# Shaping a nanobody against small nuclear ribonucleoprotein F

A phenylalanine juts from a helix near the start of small nuclear ribonucleoprotein F, a subunit of the spliceosomal Sm ring. With a nearby proline and valine, it forms a greasy patch beside a strand edge that offers backbone hydrogen bonds.

The target sequence: MSESSDISAMQPVNPKPFLKGLVNHRVGVKLKFNSTEYRGTLVSTDNYFNLQLNEAEEFVAGVSHGTLGEIFIRCNNVLYIRELPN

The starting nanobody: AVQLQASGGGFVQPGGSLRLSCAASGFTFGDYDMGWFRQAPGKEREFVSSISSSGGSTNYADSVKGRFTISRDNSKNTVYLQMNSLRAEDTATYYCAKLGIIMGIIIILYWGQGTQVTVSS

Predicted complex (target, then binder):
């Protein structure tokens, strides 16, 4: 059987390599449920895409609330991850 | 080379509507999720909306839910943002972005050039 019924399930580009490519880069990690963003160095991701940041700084509504050091951010709380300029 | 060109901005009164378009080239458009972000003067760029590669799933920032609608036409390599019931706080430069999404996490891959939306009475 050809895969015609699976065309709608076409496999978009796997984004996992892009996430792995952010390791050792500065990133901003925006949370789903509030105006909080953590900015720091992405140290690692695990198989469930939880994120480990180092030298993390907490921003709430764009205002820094201080440095937290190393943090783990659960995947289910993350809205988006972005590379920070510089 | 990847290009994302947003257009359709302008001046509008509160309560008005605008439709933004973002023409994409340099990549296989239908393979990628797309999104809209905005940046007001003196503020950080913030998430507005995203749409999956097929168009079957959308997300919106709480501040725009019910007023803005994201859509895409993969045959035209274009993503749209219909903005209704505009308010002064919607004034910003709007950017489209090429995204990847994995396990609900949005990964920003490329930023487009922006288009200015000004909501003023």
């Amino acid at each position: 059987m050809s895969e015609s019924s699976d065309i709608s399930a076409m496999q978009p580009v796997n984004p996992k390599p892009f996430l792995k490519g952010l390791v050792n880069h500065r990133v901003g990690v925006k949370l789903k449920f509030n105006s909080t963003e953590y900015r720091g160095t992405l140290v690692s991701t695990d198989n469930y895409f939880n994120l480990q940041l180092n030298e993390a700084e907490e921003f709430v509504a764009g205002v820094s609330h201080g440095t937290l050091g190393e943090i783990f951010i659960r995947c289910n709380n993350v809205l988006y991850i972005r590379e920070l300029p510089n | 080379a990847v290009q994302l060109q947003a257009s359709g901005g302008g001046f509008v009164q509160p309560g008005g509507s605008l439709r933004l378009s973002c023409a994409a080239s340099g990549f296989t458009f239908g393979d990628y999720d797309m999104g809209w972000f905005r940046q007001a003067p003196g503020k950080e760029r913030e998430f507005v909306s995203s749409i999956s590669s097929s168009g079957g799933s959308t997300n919106y920032a709480d501040s725009v839910k019910g007023r803005f609608t994201i859509s895409r036409d993969n045959s035209k390599n274009t993503v749209y943002l219909q903005m209704n019931s505009l308010r002064a706080e919607d004034t910003a430069t709007y950017y489209c972005a090429k995204l990847g999404i994995i396990m609900g996490i949005i990964i920003i891959l490329y930023w487009g050039q922006g288009t200015q939306v000004t909501v003023s009475s």

Numbering runs sequentially along each chain and follows no antibody scheme. All structures and outcomes here come from computation, and only experiments could confirm them.

At the start, the binder's CDR3 loop pairs with the target strand at L79 and I81, while its side chains reach target P15, F18, L19, F49, C75 and V78. CDR1 meets target V13, and the framework touches target Y80. Each candidate makes substitutions in the template, the best design so far.

## M103D/I107L

The CDR3 pair M103D/I107L ranks far worse than the starting template. Binder M103 originally rests against target F49, and I107 against target P15, L19 and I81. The candidate cannot be placed reliably. A charge beside an aromatic ring is a plausible cause, but the two substitutions are not separated.

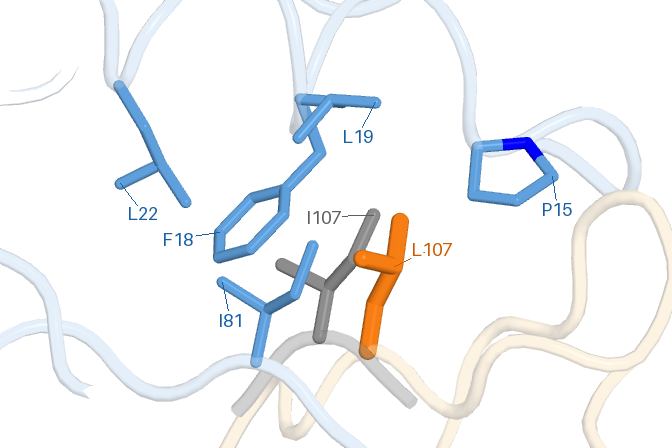
I107L near target P15, F18, L19 and I81, with the old side chain gray, the new one orange and target residues blue. Only one of the repeated predictions is pictured each time, with dashes for its possible hydrogen bonds; the discussion ignores those that don't recur across predictions.

## I105W

On its own, I105W in CDR3 ranks far worse. The isoleucine nestles against target C75 and V78, whereas the tryptophan version has no dependable binding geometry. The rigid double ring is probably too bulky for this spot.

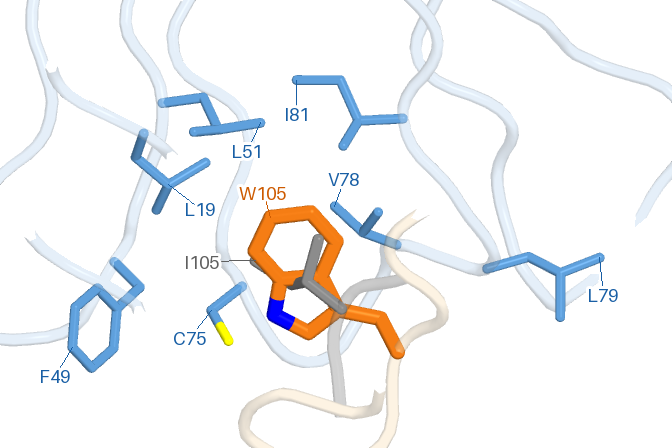
I105W among target L19, F49, C75, V78 and I81.

## D31V/I106Y

With D31V/I106Y the ranking is essentially unchanged, and the template stays. In CDR1, valine loses the backbone hydrogen bond that D31 makes to target V13. Binder Y106 keeps the backbone bonds to target L79 and I81 and still leans on Y80, though no longer on L79. Binder I107 trades target I81 for F18. The substitutions may each be neutral, or may cancel.

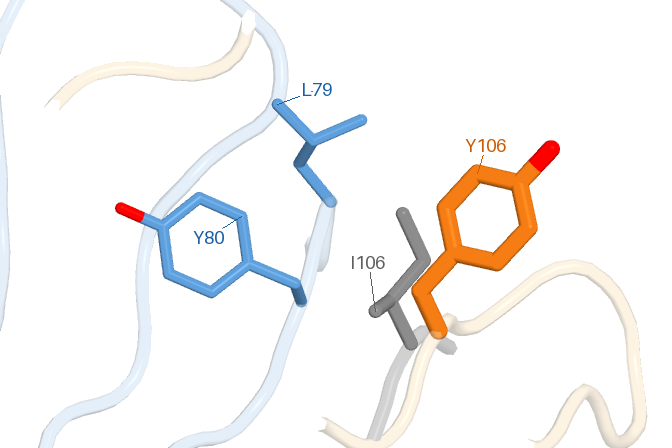
I106Y beside target L79 and Y80.

## S53P/I108D

S53P/I108D ranks much worse. Binder S53, in CDR2, only grazes target P12, while I108 bonds to the backbone of target I81 and lies against R82. An aspartate might seem a natural partner for that arginine, yet no reliable complex emerges. Either the loss of a strand-friendly side chain or the stiff proline could be responsible.

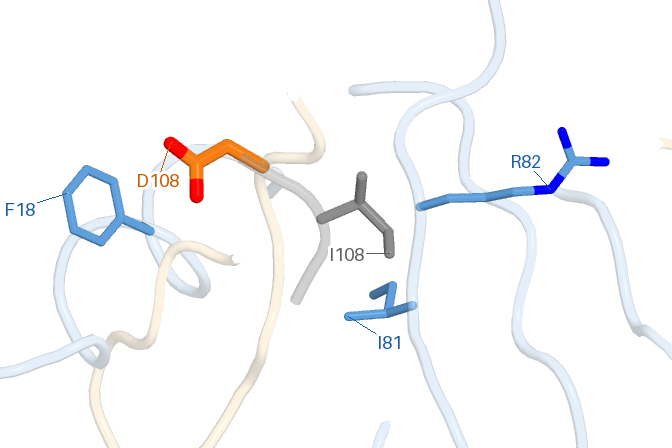
I108D laid onto the template's pose, near target F18, I81 and R82.

## I102Y

The single CDR3 substitution I102Y ranks worse. Isoleucine touches target P15, K16 and F49. Tyrosine keeps P15 and F49 but loses K16, and neighboring binder M103 comes away from F49. The larger ring may disturb how the loop settles here.

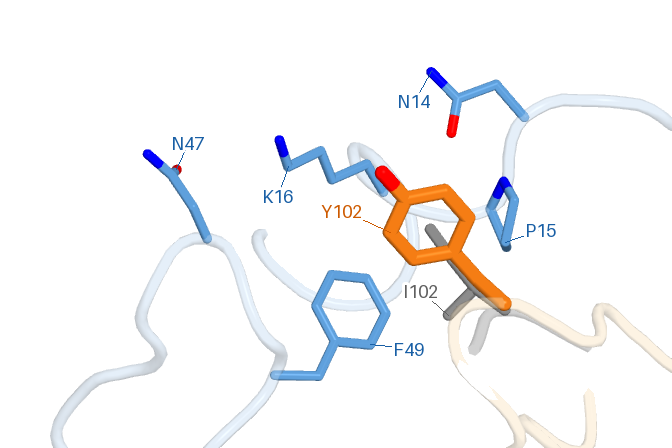
I102Y with target P15, K16 and F49.

## G100Y

G100Y ranks better and becomes the template. Glycine at this CDR3 position hardly reaches target P15, whereas tyrosine lies against both P15 and F18. Binder I107 also gains target F18, although D31 slips off target V13. Aromatic rings sit well against proline and phenylalanine, so the gain likely comes from covering nonpolar surface that glycine leaves open.

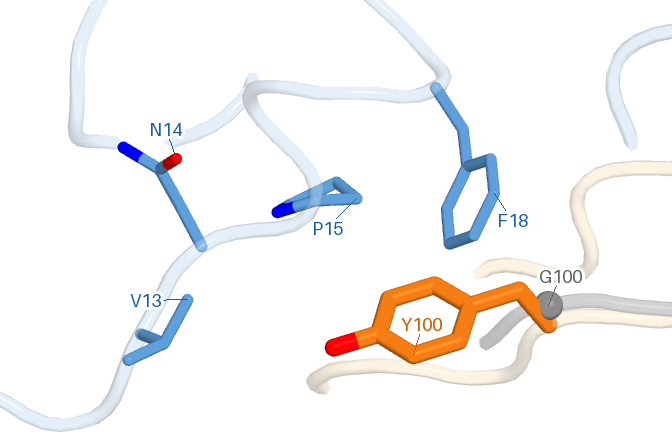
G100Y beside target V13, P15 and F18.

## I106L/I108V

Two conservative substitutions, I106L/I108V, rank worse than the new template. Both positions keep their backbone bonds to the target strand. However, binder L106 loses side-chain contact with target L79, position 108 moves from target Y80 to R82, and the nanobody shifts. Strand pairing alone does not appear to settle the fit.

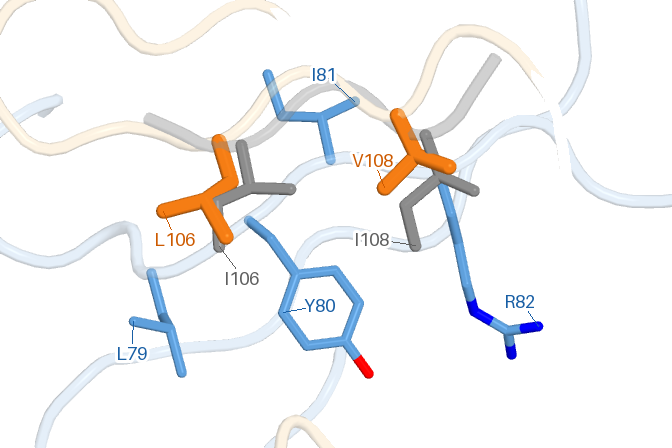
I106L/I108V along target L79, Y80, I81 and R82.

## I102V/I107L

The candidate carrying I102V/I107L ranks worse. The shorter V102 holds target F49 but lets go of P15, and L107 keeps target F18 while exchanging L19 for I81. Binder Y32 and Y100 both lose target F18. Thinner coverage of the helix may explain the drop.

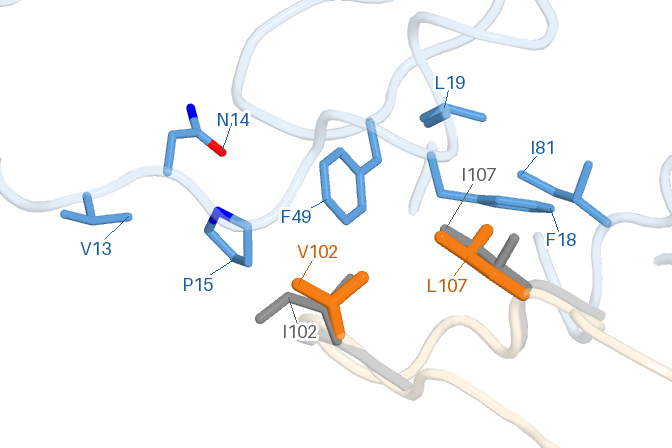
I102V/I107L near target P15, F18, L19, F49 and I81.

## D31S/Y100F

A worse ranking follows D31S/Y100F. Binder D31 has no stable partner in this template, and serine only brushes target S8, Q11 and V13. F100 retains target P15 and F18 and adds V13, but binder Y32 and I107 lose F18. The tyrosine hydroxyl may help organize this cluster, though it is not tested alone.

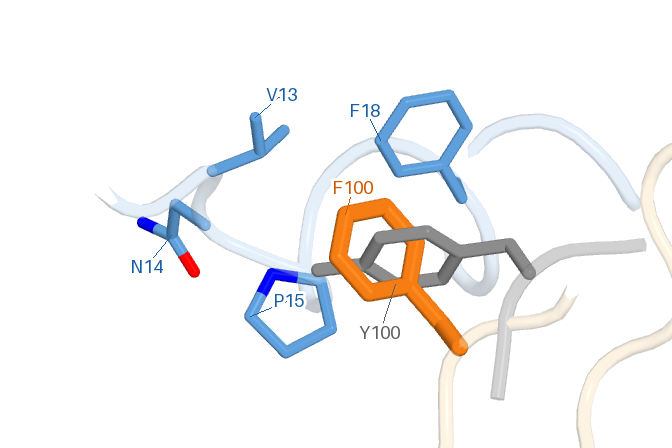
Y100F beside target V13, P15 and F18.

## D31S/M103G/I105M

D31S/M103G/I105M ranks better, and all three substitutions carry forward. Binder S31 lightly touches target S8, A9 and V13. G103 gives up the methionine's contact with target F49 and just skims C75. M105 keeps the isoleucine's partners, target C75 and V78, and extends to L19. A flexible chain may follow this hydrophobic recess well, but the credit belongs to the set.

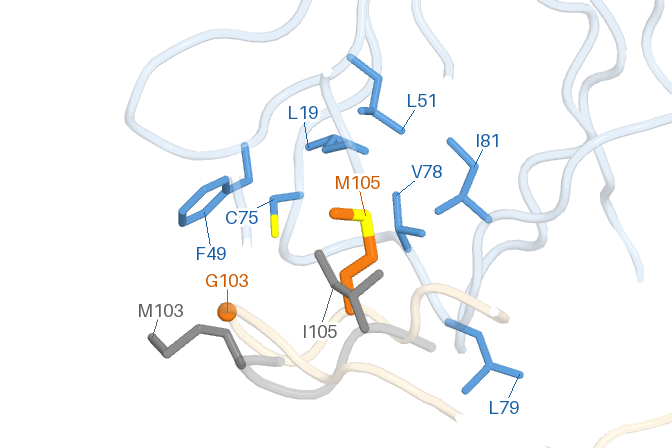
M103G and I105M among target L19, F49, C75 and V78.

## I108V/L109D

At the end of CDR3, I108V/L109D ranks better and gives the next template. V108 preserves the backbone bond to target I81 and the contact with Y80, and adds R82. D109 touches target F18, as leucine does.

Elsewhere, binder S31 gains a backbone bond to target V13, framework R45 gains one to target Y80, and M105 reaches target F49. In exchange, binder Y32 leaves target F18, I106 stops leaning on target L79, and Y100 loses a hydrogen bond to the target V13 backbone. The benefit may lie in this broad resettling, since the local contacts do not explain why aspartate would help.

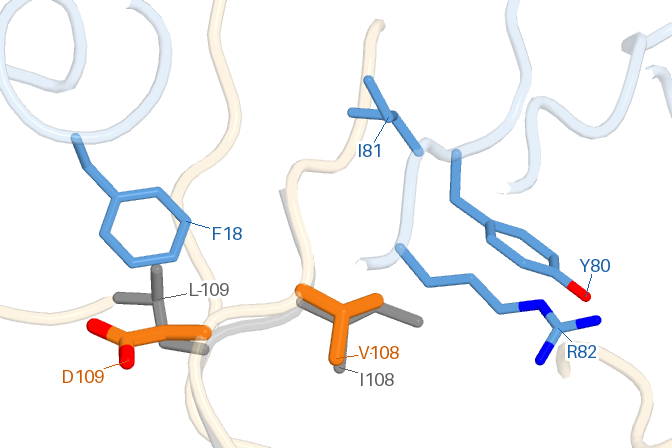
I108V/L109D with target F18, Y80, I81 and R82.

## Y32R/G104R/I106T

Y32R/G104R/I106T ranks far worse. Binder R32 still meets target V13. Where G104 only skirts target K32, arginine brings a second positive charge close to it. T106 keeps the strand pairing and adds a hydrogen bond to the target L79 backbone, but loses Y80. Charge repulsion and lost nonpolar contact could both contribute.

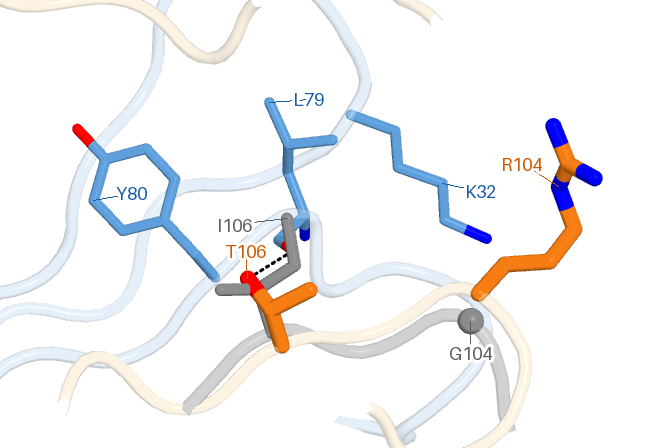
G104R and I106T near target K32, L79 and Y80.

## S31G/Y100F/M105V

The ranking is much worse with S31G/Y100F/M105V. G31 retains the backbone bond to target V13 but lacks serine's bond to the Q11 backbone. F100 keeps the tyrosine's partners and adds target N14. V105 holds target C75 and V78 and picks up I81, but falls short of F49. The losses at 31 and 105 are plausible causes, though neither is isolated.

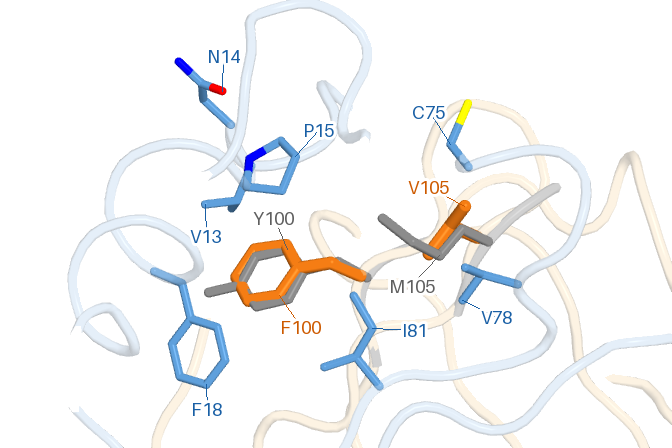
Y100F and M105V with target V13, P15, F18, C75, V78 and I81.

## S31D/Y100G

Restoring two starting residues, S31D/Y100G ranks far worse. Binder D31 loses serine's hydrogen bonds to target Q11 and V13. Without the ring that covers target V13, P15 and F18, G100 makes only faint contact with the latter two. This agrees with the earlier gain from G100Y alone.

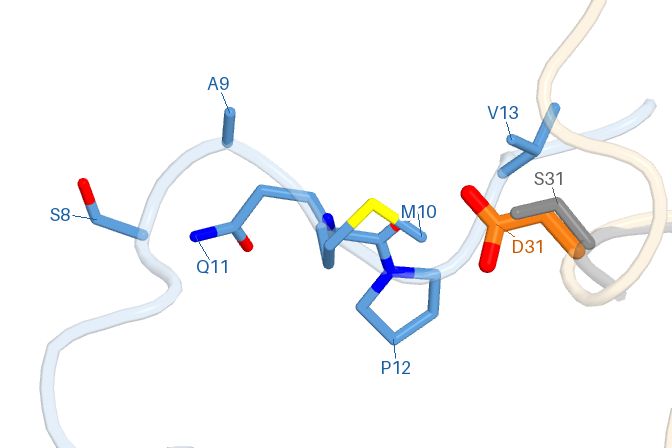
S31D beside the target stretch from S8 to V13.

## S53G/I106V

S53G/I106V ranks far worse. Binder position 53 loses its slight touch on target P12, while V106 keeps the backbone bonds and the contact with target Y80. Binder M105 moves from target F49 to I81. These modest differences do not readily explain so large a drop.

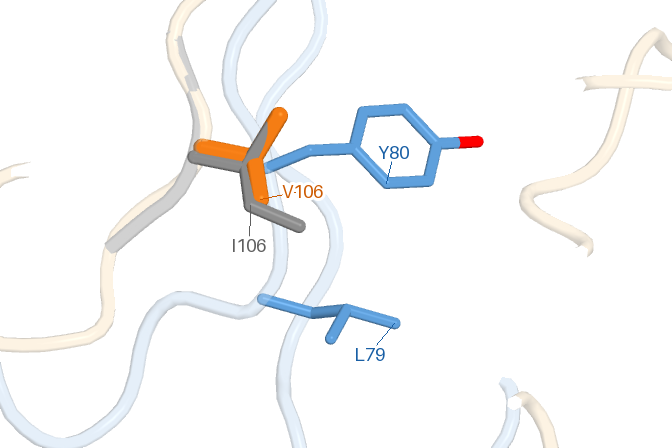
I106V beside target L79 and Y80.

## Y32A

Trimming CDR1 with Y32A ranks much worse. Tyrosine rests on target V13, while alanine finds no lasting partner, and binder M105 also loses target F49. The ring probably both covers V13 and helps brace the binding loops.

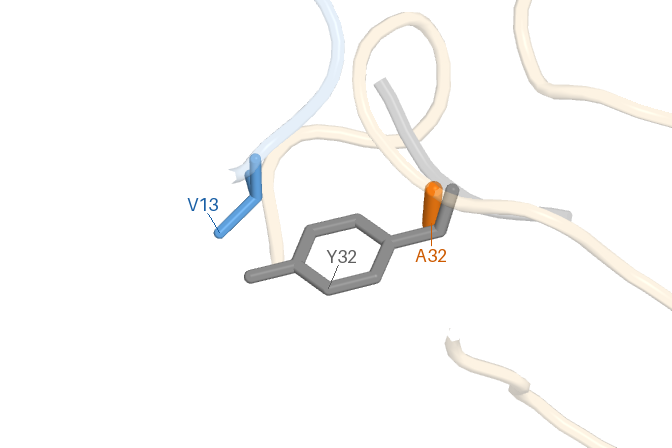
Y32A next to target V13.

## G104D/I106W

The CDR3 pair G104D/I106W ranks far worse. D104 turns glycine's light touch on target K32 into a salt bridge, and W106 keeps the strand pairing while covering target L79 as well as Y80. Yet binder S31 loses its hydrogen bonds to target Q11 and V13, and R45 loses its bond to target Y80. The local gains seem to come at the expense of the wider fit.

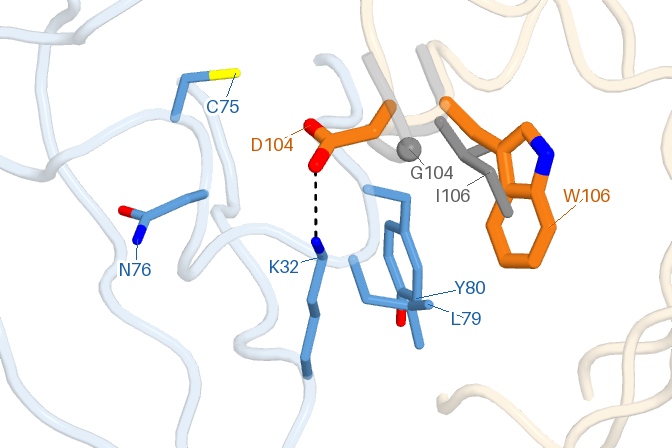
G104D/I106W near target K32, L79 and Y80.

## What the target wants

The best design is the template produced by I108V/L109D. It carries D31S/G100Y/M103G/I105M/I108V/L109D, ranks far better than the start, and has a confidently predicted interface.

Its sequence: AVQLQASGGGFVQPGGSLRLSCAASGFTFGSYDMGWFRQAPGKEREFVSSISSSGGSTNYADSVKGRFTISRDNSKNTVYLQMNSLRAEDTATYYCAKLYIIGGMIIVDYWGQGTQVTVSS

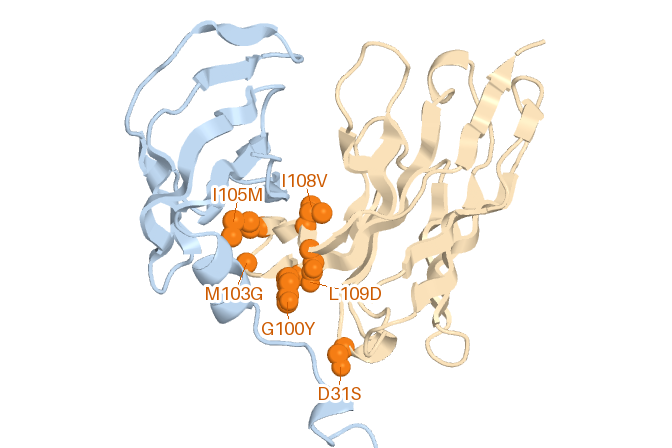
The final complex, with the target pale blue, the binder pale orange and side chains that differ from the start as orange spheres.

The predictions favor a CDR3 that pairs with target L79 and I81 through the backbones of binder 106 and 108, with isoleucine and valine there lying against target Y80. On the helix side, they favor tyrosine at binder 100 over target V13, P15 and F18, the only improvement traced to a single substitution. Isoleucines at binder 102 and 107 complete that nonpolar cover.

At binder 105, a flexible methionine spanning target F49, C75 and V78 does well alongside glycine at 103. In CDR1, the preferred pair is serine at 31, bonding to the target backbone, and tyrosine at 32 against target V13.

The predictions disfavor large rings at binder 102 and 105 and alanine at 32. Candidates with aspartate at 103 or 108, or either charge in place of G104, also rank far worse, although each carries other substitutions. Above all, they weigh against buying one attractive contact by loosening the rest of the interface.